Reading swaps at a nanobody interface

The target is a trigger factor C-terminal domain-containing protein, known from a marine sediment metagenome, and the chain shown may be only one domain of it. Trigger factor is best known as a bacterial chaperone that meets new proteins as they leave the ribosome.

Target sequence: MTLIVNGEKIEDSIIQQEAERLRPSYEQAFKDMDPKEREAQLLDWSRENVIERVLINQEAKKNDDPIPEAPRARPESSCESSAH

The binder is a nanobody, a single antibody domain that reaches its target mainly through three loops, CDR1, CDR2 and CDR3.

Starting binder sequence: QVQLQESGGGLVQPGGSLRLSCAASGSDFRIVQMGWYRQAPGKQREQVATIDFRGRTNYADSVKGRFTISRDNAKNTVYLQMNSLKPEDTAVYYCNAITLDEDDLFTESWGQGTQVTVSS

Folding the sequences together gives this model.
């Protein structure tokens, strides 16, 4: 299933990478759950984590991006501090 | 750190109903799954019902059709509606939660339990 968040496509490998990051703690907490159900839940949770992270990053970019329609007499090219 | 507070236990006649509540509180946690377990004197603790973050539920065979687990995500609260209660449902009922903390560690938490007694 292709995951798209506000037009940004998320590769399945990113979801799997997140699942592997969480797996040691997750499987300890759910050690008594049926292994097939446990895997499905972990993938679903990993997907939710990635979505949340993508949404947070997208929102942060709105606040950090310059205003693209602002006309400027003084160019911003003289400011090296924007390298942050 | 997650704290769980149960309420709603009590004494009820056979055939009666009770609704248990469990509120989760703390800082910087996300709920992966909540559930109810019970333990009668001299018996092992057993799973009664669980509900996860997607709303998927699981029930012990002994309570299917009589008990319903639900949750209110806005209140971080899970409920157990217990209908058609029988004397064998007498136990201490424990709320359980599996949460993810700010360090991405899954942690299991338990409430202190609430007594349910079904007696004529």
């Amino acid at each position: 299933m292709t995951l798209i968040v506000n037009g940004e496509k998320i590769e399945d490998s990113i979801i799997q990478q997140e699942a592997e990051r969480l797996r040691p703690s997750y499987e300890q907490a759910f050690k008594d759950m049926d292994p097939k159900e446990r895997e499905a839940q972990l993938l679903d949770w990993s997907r939710e984590n990635v979505i949340e992270r993508v949404l947070i990053n997208q929102e942060a970019k709105k606040n950090d991006d310059p205003i693209p329609e602002a006309p400027r007499a003084r160019p911003e090219s003289s400011c090296e501090s924007s390298a942050h | 750190q997650v704290q769980l507070q149960e309420s709603g236990g009590g004494l009820v006649q056979p055939g009666g109903s009770l609704r248990l509540s469990c509120a989760a509180s703390g800082s910087d946690f996300r709920i992966v799954q909540m559930g109810w377990y019970r333990q009668a004197p001299g018996k092992q603790r057993e799973q009664v019902a669980t509900i996860d973050f997607r709303g998927r539920t699981n029930y012990a065979d002994s309570v299917k059709g009589r008990f319903t687990i639900s949750r209110d995500n806005a209140k971080n609260t899970v409920y157990l509606q217990m209908n058609s209660l029988k004397p064998e449902d007498t136990a201490v009922y424990y709320c359980n939660a599996i949460t993810l903390d700010e360090d991405d560690l899954f942690t299991e938490s338990w409430g202190q339990g609430t007594q349910v007694t079904v007696s004529s």

Residue numbers simply count along each chain as shown, not by an antibody numbering scheme. Every structure and every outcome below comes from a prediction model; nothing here has been tested at the bench, so whether any of these designs binds is unknown.

The site on the target is mostly helical. Its greasy and aromatic part includes Leu22, Tyr26, Ala29, Phe30 and Trp45. Around it lie acidic residues, among them Glu18, Asp44, Glu48 and Glu52, along with polar Gln41 and Asn49 and basic Arg21. In the starting model, binder CDR1 brings Arg30, Val32 and Gln33 to Trp45, Asn49, Phe30 and Gln41. CDR2 sets Phe53 against Asp44 and Trp45, with Arg54 and Arg56 both paired to Asp44 and Asp52 hydrogen-bonded to Gln41. CDR3 supplies Ile98, Leu100 and Phe106 to the greasy part, while Asp104 forms a salt bridge with Arg21. Each design below changes one or two binder residues and is compared with the incumbent, the best design so far.

The first design makes the swap R56K in CDR2, one basic side chain for another. The modelled interaction gets stronger, and the swap is kept. In the starting model, Arg56 shares the target's Asp44 with Arg54. Lys56 pairs with Glu37 instead, and Arg54 now also lies against Gln41. A likely reason is that two positive side chains no longer compete for one acidic partner.

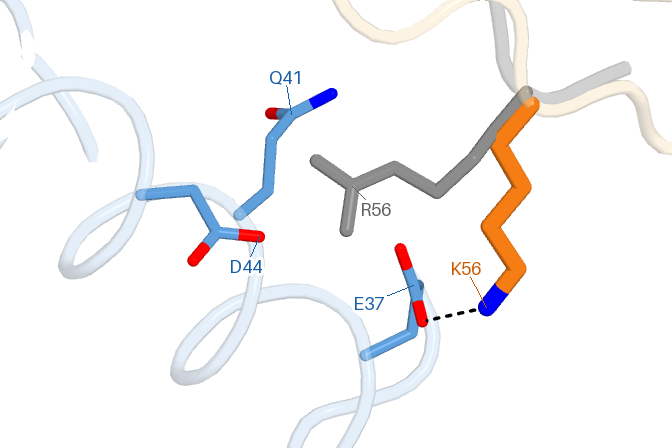
R56K, with the old side chain in gray, the new one in orange, and the target's Glu37, Gln41 and Asp44 in blue. Throughout, dashed lines are the polar contacts of just the one model drawn; the text goes by what most predictions agree on, which may be fewer bonds.

The next design tests R54S, also in CDR2, putting a short, neutral side chain where a long, charged one was. The calculation disfavors it, and Arg54 stays. In the incumbent, Arg54 forms salt bridges with the target's Glu37 and Asp44 and rests on Gln41. Ser54 holds no lasting contact with the target, and the pairing of Lys56 with Glu37 goes too, although Phe53 gains contact with Glu48. Serine probably lacks both the charge and the reach that this acidic patch rewards.

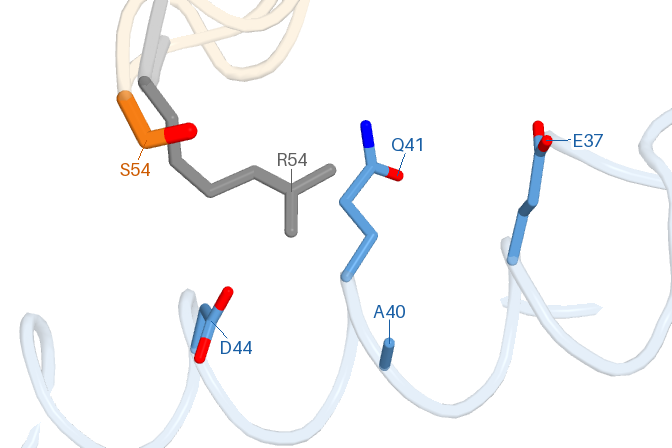
R54S beside the target's Glu37, Ala40, Gln41 and Asp44.

I31P changes a CDR1 residue at the rim of the interface. It is predicted to be tolerated, with essentially no change, so the incumbent stands. Ile31 only grazes the target's Trp45, and Pro31 does the same; nearby, Val32 picks up contact with Gln41. With so little resting on this side chain, a neutral result is unsurprising.

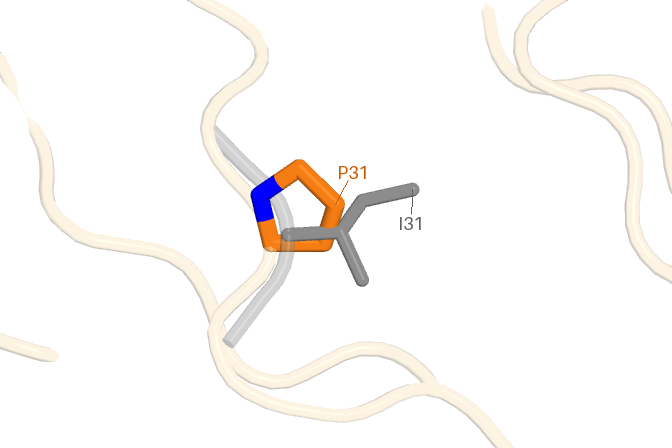
I31P at the edge of the interface, where no target residue is close enough to be drawn.

F53L replaces an aromatic ring in CDR2 with a smaller, greasy side chain. This swap is predicted to be damaging, and Phe53 is retained. The ring lies against the target's Asp44 and Trp45, whereas Leu53 touches only Trp45. Around it, Arg30 loses its hydrogen bond to Asn49, Asp52 loses the one to Gln41, and Arg54 leaves Gln41. Some contacts appear elsewhere, including a salt bridge from the binder's Glu108 to the target's Lys31, but Asp104 also comes near Glu18, a like charge. Leucine is still hydrophobic, so the missing size and aromatic character are the likelier problem.

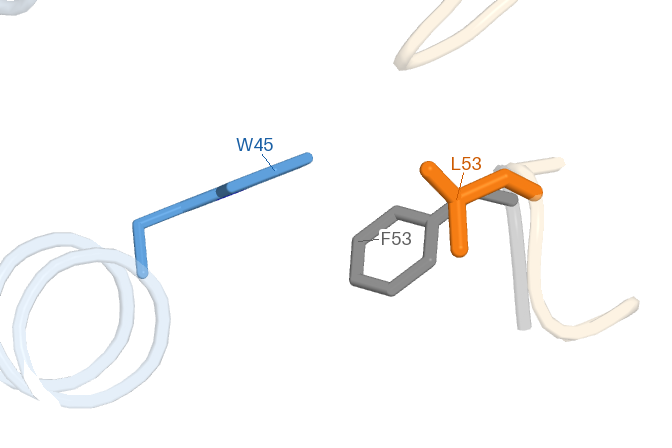
F53L beside the target's Trp45, with the old binder laid onto the new pose.

Q33M exchanges a polar CDR1 side chain for a greasy one of similar length. The calculation sees no real difference, and the incumbent keeps Gln33. That residue rests on the target's Phe30 and hydrogen-bonds to Gln41. Met33 gives up the hydrogen bond but stays on Phe30 and adds the target's own Met33, while Lys56 loses its salt bridge with Glu37. Greasy contact may roughly repay the lost polar contact.

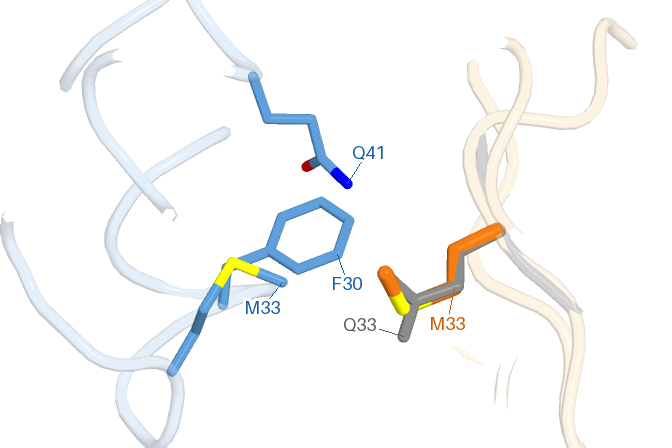
Q33M near the target's Phe30, Met33 and Gln41, with the old binder laid onto the new pose.

Two CDR3 swaps come together in the next design, I98V and F106V, both trimming hydrophobic side chains. The pair is predicted to be advantageous, and both valines join the incumbent. Ile98 touches the target's Ala29 and Phe30; Val98 keeps only Phe30. Phe106 covers Leu22, Ser25, Tyr26 and Trp45, while Val106 covers Ser25 and Tyr26. The backbone hydrogen bond from position 106 to Ser25 survives, and Val32 reaches Tyr26. The contacts alone do not explain the gain, since several are lost; smaller side chains may relieve crowding. Nothing here separates the share of one valine from that of the other.

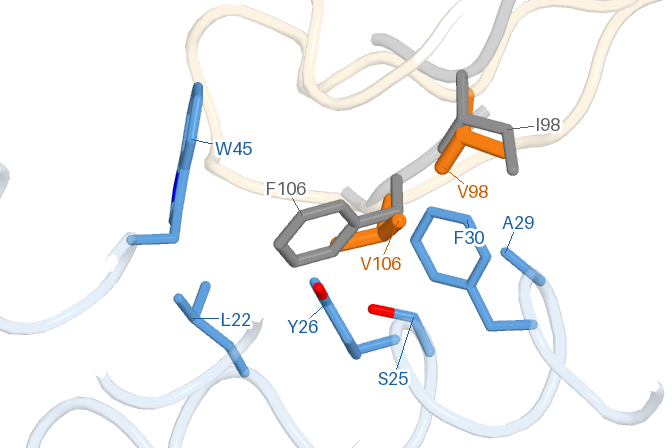
F106V and I98V, with the target's Leu22, Ser25, Tyr26, Ala29, Phe30 and Trp45.

F53Y in CDR2 and D104Y in CDR3 are made together, adding a hydroxyl to one ring and replacing an acid with another ring. The modelled interaction gets much weaker, so neither swap is carried forward. Tyr53 still lies on the target's Trp45 and gains a hydrogen bond to Asp44. Asp104, which had been paired with Arg21, gives way to a tyrosine that contacts Asn49 and Glu52 and meets Arg21 through its backbone. Meanwhile Gln33 loses its hydrogen bond to Gln41, and Arg54 exchanges its packing on Gln41 and Asp44 for a salt bridge with Glu37. Losing the negative charge opposite Arg21 may contribute, but this design cannot say which swap does the harm.

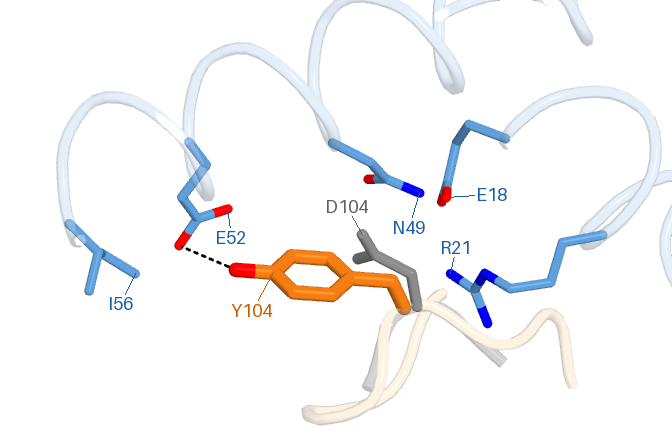
D104Y among the target's Glu18, Arg21, Asn49, Glu52 and Ile56, with the old binder laid onto the new pose.

Another CDR3 pair follows, L100I and V106Q, one a subtle change of greasy shape and the other a change from greasy to polar. It is strongly disfavored by the calculation, and the incumbent is unchanged. Leu100 had rested on the target's Trp45, and Val106 on Ser25 and Tyr26. The model cannot place either replacement with confidence, so their new contacts should not be read in detail. A polar side chain at 106 suits the greasy surroundings poorly, though the pair alone does not settle the blame.

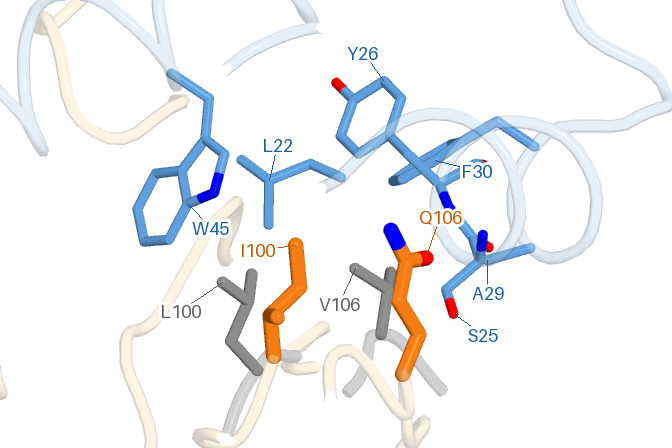
V106Q and L100I around the target's Leu22, Ser25, Tyr26, Ala29, Phe30 and Trp45.

D104P alters CDR3 alone, replacing an acidic side chain with a rigid, uncharged one. It is predicted to be severely damaging, and Asp104 remains. In the incumbent this aspartate pairs with the target's Arg21 and touches Leu22, despite sitting near the like-charged Glu18. Pro104 merely touches Arg21, and Val32 loses Tyr26. The missing salt bridge is a reasonable explanation. Because D104P acts alone, it also shows that losing this aspartate can be costly without any change at 53.

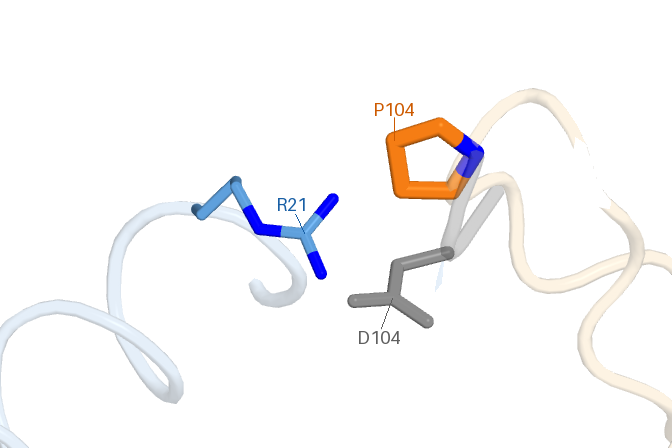
D104P beside the target's Arg21, with the old binder laid onto the new pose.

F53W puts a still larger aromatic side chain in CDR2. The calculation rates it about even with the incumbent, which therefore keeps Phe53. Phe53 now touches the target's Asp44, Trp45 and Glu48. Trp53 keeps all three, adds Gln41 and forms a hydrogen bond to Glu48. In exchange, Val32 loses Tyr26, while Asp52 and Arg54 both lose their contacts with Gln41. The added surface may offset those losses.

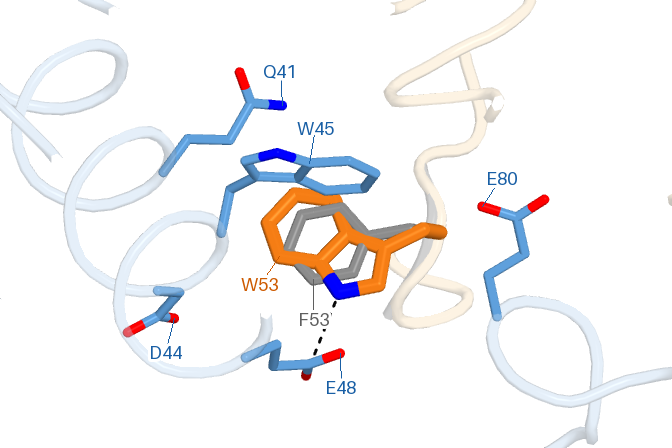
F53W near the target's Gln41, Asp44, Trp45, Glu48 and Glu80, with the old binder laid onto the new pose.

L100F and L105G, both in CDR3, enlarge one side chain and remove another. Together they make the modelled interaction much weaker, and both are dropped. Leu100 touches only Trp45 on the target, while Phe100 spreads over Leu22, Ser25, Tyr26 and Trp45. Leu105 had little more than a brush with Ser25, and Gly105 has no lasting contact. Asp104 also loses Leu22. More greasy contact at 100 therefore does not rescue the design; the added flexibility of glycine could be part of the trouble, but the two effects are not separated.

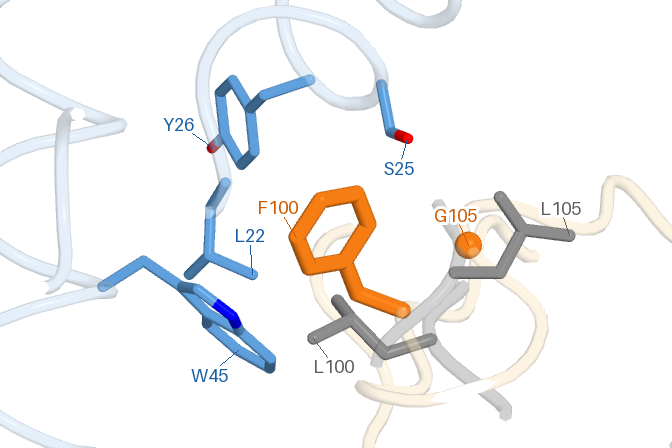
L100F and L105G near the target's Leu22, Ser25, Tyr26 and Trp45.

V106Q now appears by itself in CDR3. It is predicted to be greatly damaging, and Val106 stays. Val106 touches the target's Ser25 and Tyr26 while its backbone hydrogen-bonds to Ser25; Gln106 has no placement the model trusts. The likely cost is putting a polar side chain in a greasy setting. This also clarifies the earlier pair: V106Q is enough for a large loss, while the effect of L100I remains unknown.

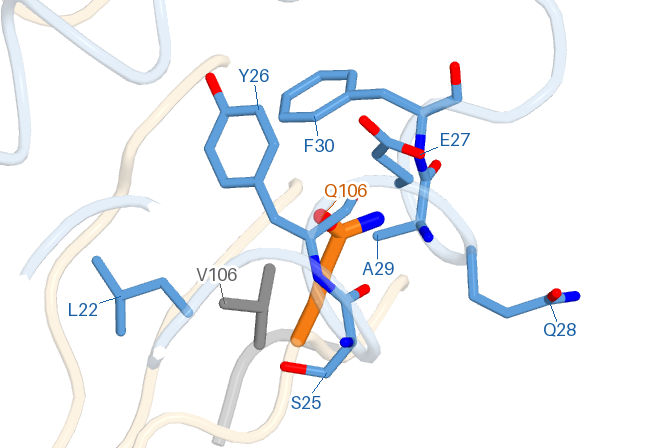
V106Q, laid onto the earlier design's pose, with the target's Leu22, Ser25, Tyr26, Glu27, Gln28, Ala29 and Phe30.

R54T returns to CDR2 with a short, neutral side chain. The calculation disfavors it by a wide margin, leaving Arg54 in place. Arg54 pairs with the target's Asp44 and lies along Gln41; Thr54 keeps no steady contact with either. As with serine, the missing charge and length are the probable cause.

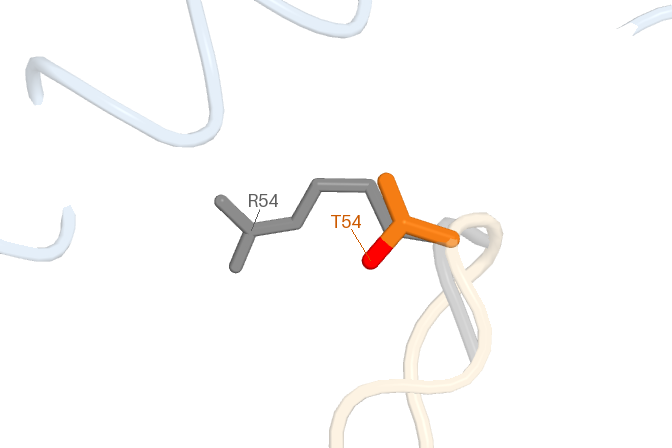
R54T, with the old binder laid onto the new pose and no target residue close enough to be drawn.

R54Y offers the same position size and an aromatic ring, but no positive charge. A large predicted loss follows, and the incumbent holds. The salt bridge with the target's Asp44 has no dependable replacement, because the model does not settle on a position for Tyr54. Bulk without charge seems a poor substitute here.

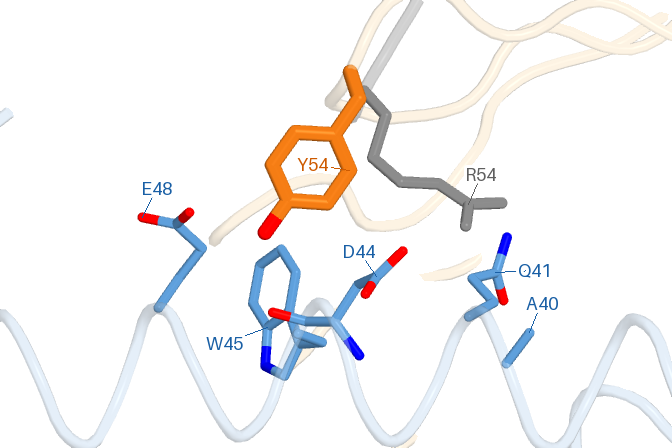
R54Y, laid onto the earlier design's pose, with the target's Ala40, Gln41, Asp44, Trp45 and Glu48.

R54K keeps the positive charge in CDR2 but changes the group that carries it. Even so, the swap is predicted to be severely damaging, and Arg54 stays. Lys54 retains both its salt bridge and its packing with the target's Asp44, but it loses Gln41. Asp52 also loses its hydrogen bond to Gln41, and Val32 loses Tyr26. Charge alone is evidently not enough in the model; arginine's broader charged group may serve Asp44 and Gln41 together better than lysine can.

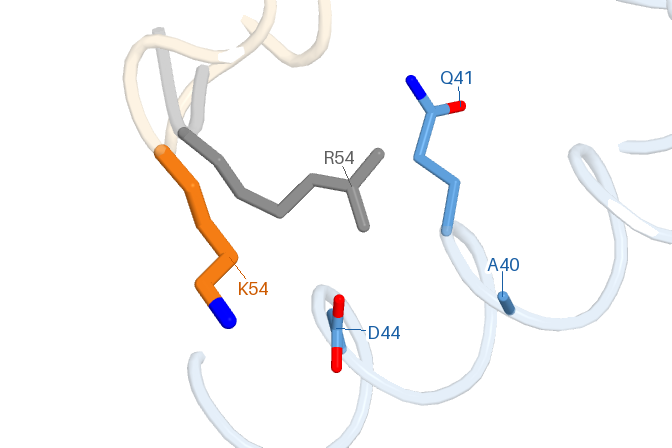
R54K beside the target's Ala40, Gln41 and Asp44.

R30Y exchanges a basic CDR1 side chain for an aromatic one. The modelled interaction gets weaker, and Arg30 is kept. Arg30 rests on the target's Trp45, hydrogen-bonds to Asn49 and pairs with Glu52. Tyr30 keeps Trp45, but the pose shifts: it now touches Pro71 and Arg72 and hydrogen-bonds to the backbone of Arg72. Asp104 gains a salt bridge with Arg72, while Val32 loses Tyr26. Tyrosine cannot replace the charge pairing with Glu52, which may outweigh the new contacts.

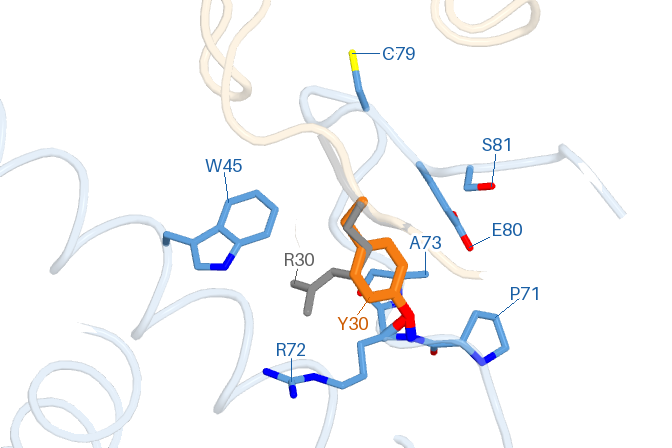
R30Y near the target's Trp45, Pro71, Arg72, Ala73, Cys79, Glu80 and Ser81, with the old binder laid onto the new pose.

D52L in CDR2 and L100F in CDR3 are made together, replacing an acid with a greasy side chain and a greasy side chain with a ring. The pair is strongly disfavored, and neither swap is retained. Asp52 had hydrogen-bonded to the target's Gln41; Leu52 instead touches Asp44 and Glu48. Phe100 adds Leu22 to the Trp45 contact made by Leu100, but the binder settles in a different pose. A greasy side chain beside two acids looks poorly matched, though the harm cannot be assigned to either swap.

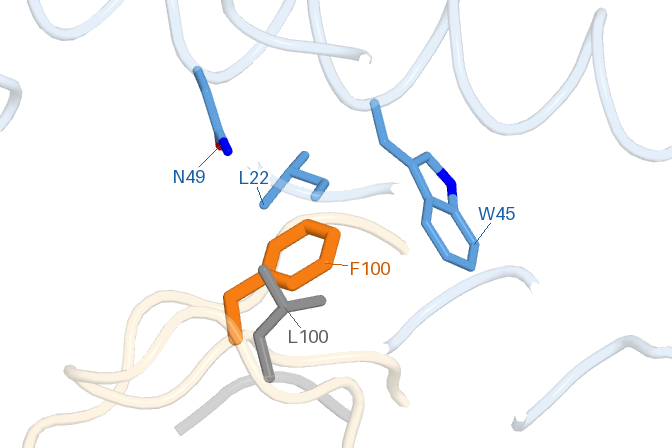
L100F near the target's Leu22, Trp45 and Asn49.

L100E puts an acidic side chain in CDR3 where a greasy one had been. This swap is favored by the calculation and is carried forward. Leu100 only lay against the target's Trp45. Glu100 keeps that contact and adds hydrogen bonds to Trp45 and Asn49, even though it sits near the like-charged Glu18. Elsewhere, the binder's Glu108 reaches Ala29, while Asp104 loses Leu22. The new polar contacts probably outweigh the unfavorable charge.

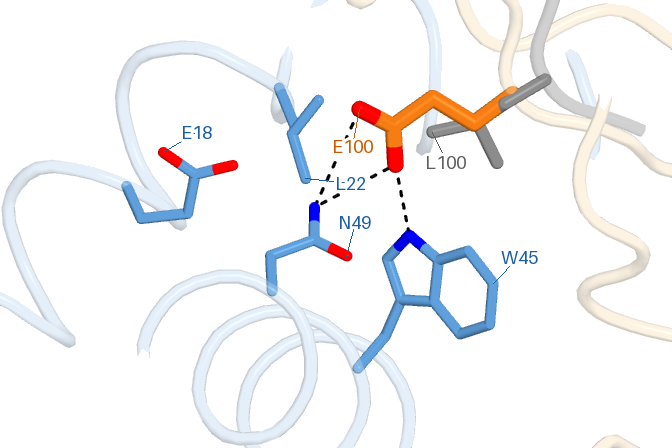
L100E among the target's Glu18, Leu22, Trp45 and Asn49.

F53H puts a smaller, more polar ring in CDR2. It is predicted to be damaging, and Phe53 stays. His53 still touches the target's Asp44 and Trp45 but loses Glu48. Asp52 and Arg54 lose their contacts with Gln41, though Asp104 gains contact with Arg21. The reduced greasy surface is a plausible cause; being aromatic is not enough by itself.

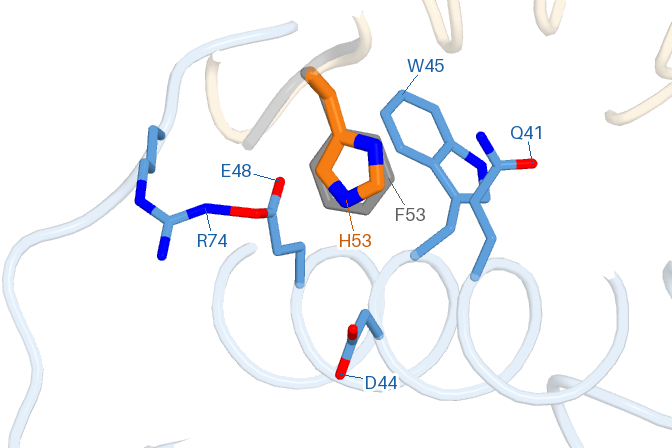
F53H near the target's Gln41, Asp44, Trp45, Glu48 and Arg74, with the old binder laid onto the new pose.

The best design overall is therefore the one carrying R56K, I98V, F106V and L100E. Its predicted interaction is far stronger than that of the starting binder, and the model is confident in its interface.

Final binder sequence: QVQLQESGGGLVQPGGSLRLSCAASGSDFRIVQMGWYRQAPGKQREQVATIDFRGKTNYADSVKGRFTISRDNAKNTVYLQMNSLKPEDTAVYYCNAVTEDEDDLVTESWGQGTQVTVSS

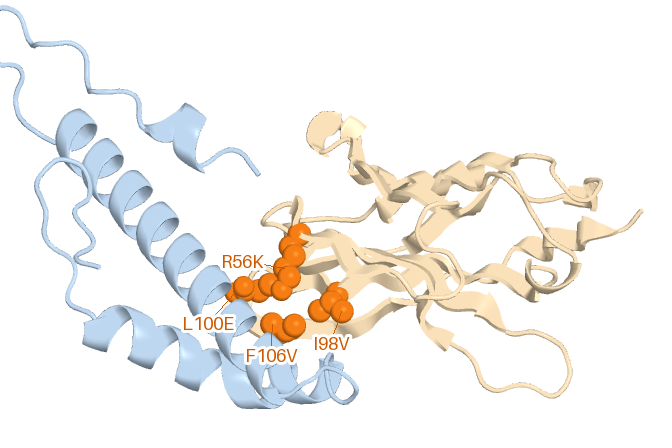
The whole final complex, with the target in pale blue, the binder in pale orange, and the side chains that differ from the start shown as orange spheres.

What the predictions favor is a binder that covers the greasy surface while answering the polar and charged groups around it. In CDR2, position 54 wants arginine: serine, threonine, tyrosine and even lysine all lose ground, so both the positive charge and the way arginine carries it seem to matter beside Asp44 and Gln41. Position 53 wants a large, greasy aromatic side chain. Phenylalanine and tryptophan are about equal, leucine and histidine are worse, and tyrosine was tried only alongside a change at 104. Lysine is preferred to arginine at 56, although its contact with Glu37 comes and goes and is not a steady feature of the final model.

In CDR1, arginine at 30 is favored over tyrosine, in keeping with its contacts to Trp45, Asn49 and Glu52. Position 33 accepts either glutamine or methionine, and 31 has little influence in the one swap tried.

In CDR3, position 106 wants a compact, greasy side chain near Ser25 and Tyr26, and glutamine should be avoided. The gain from valine there arrived with valine at 98, so their separate merits remain open. Position 100 favors glutamate, which can hydrogen-bond to Trp45 and Asn49; phenylalanine was tried there only in losing pairs, so its own effect is uncertain. Aspartate at 104 is worth keeping, since proline alone is very costly. That test came before L100E, however, and the final model no longer shows the steady pairing with Arg21, so its present role is less clear. The broader lesson is to match each side chain to its immediate neighbors: more contacts, or the right charge alone, do not guarantee a better prediction.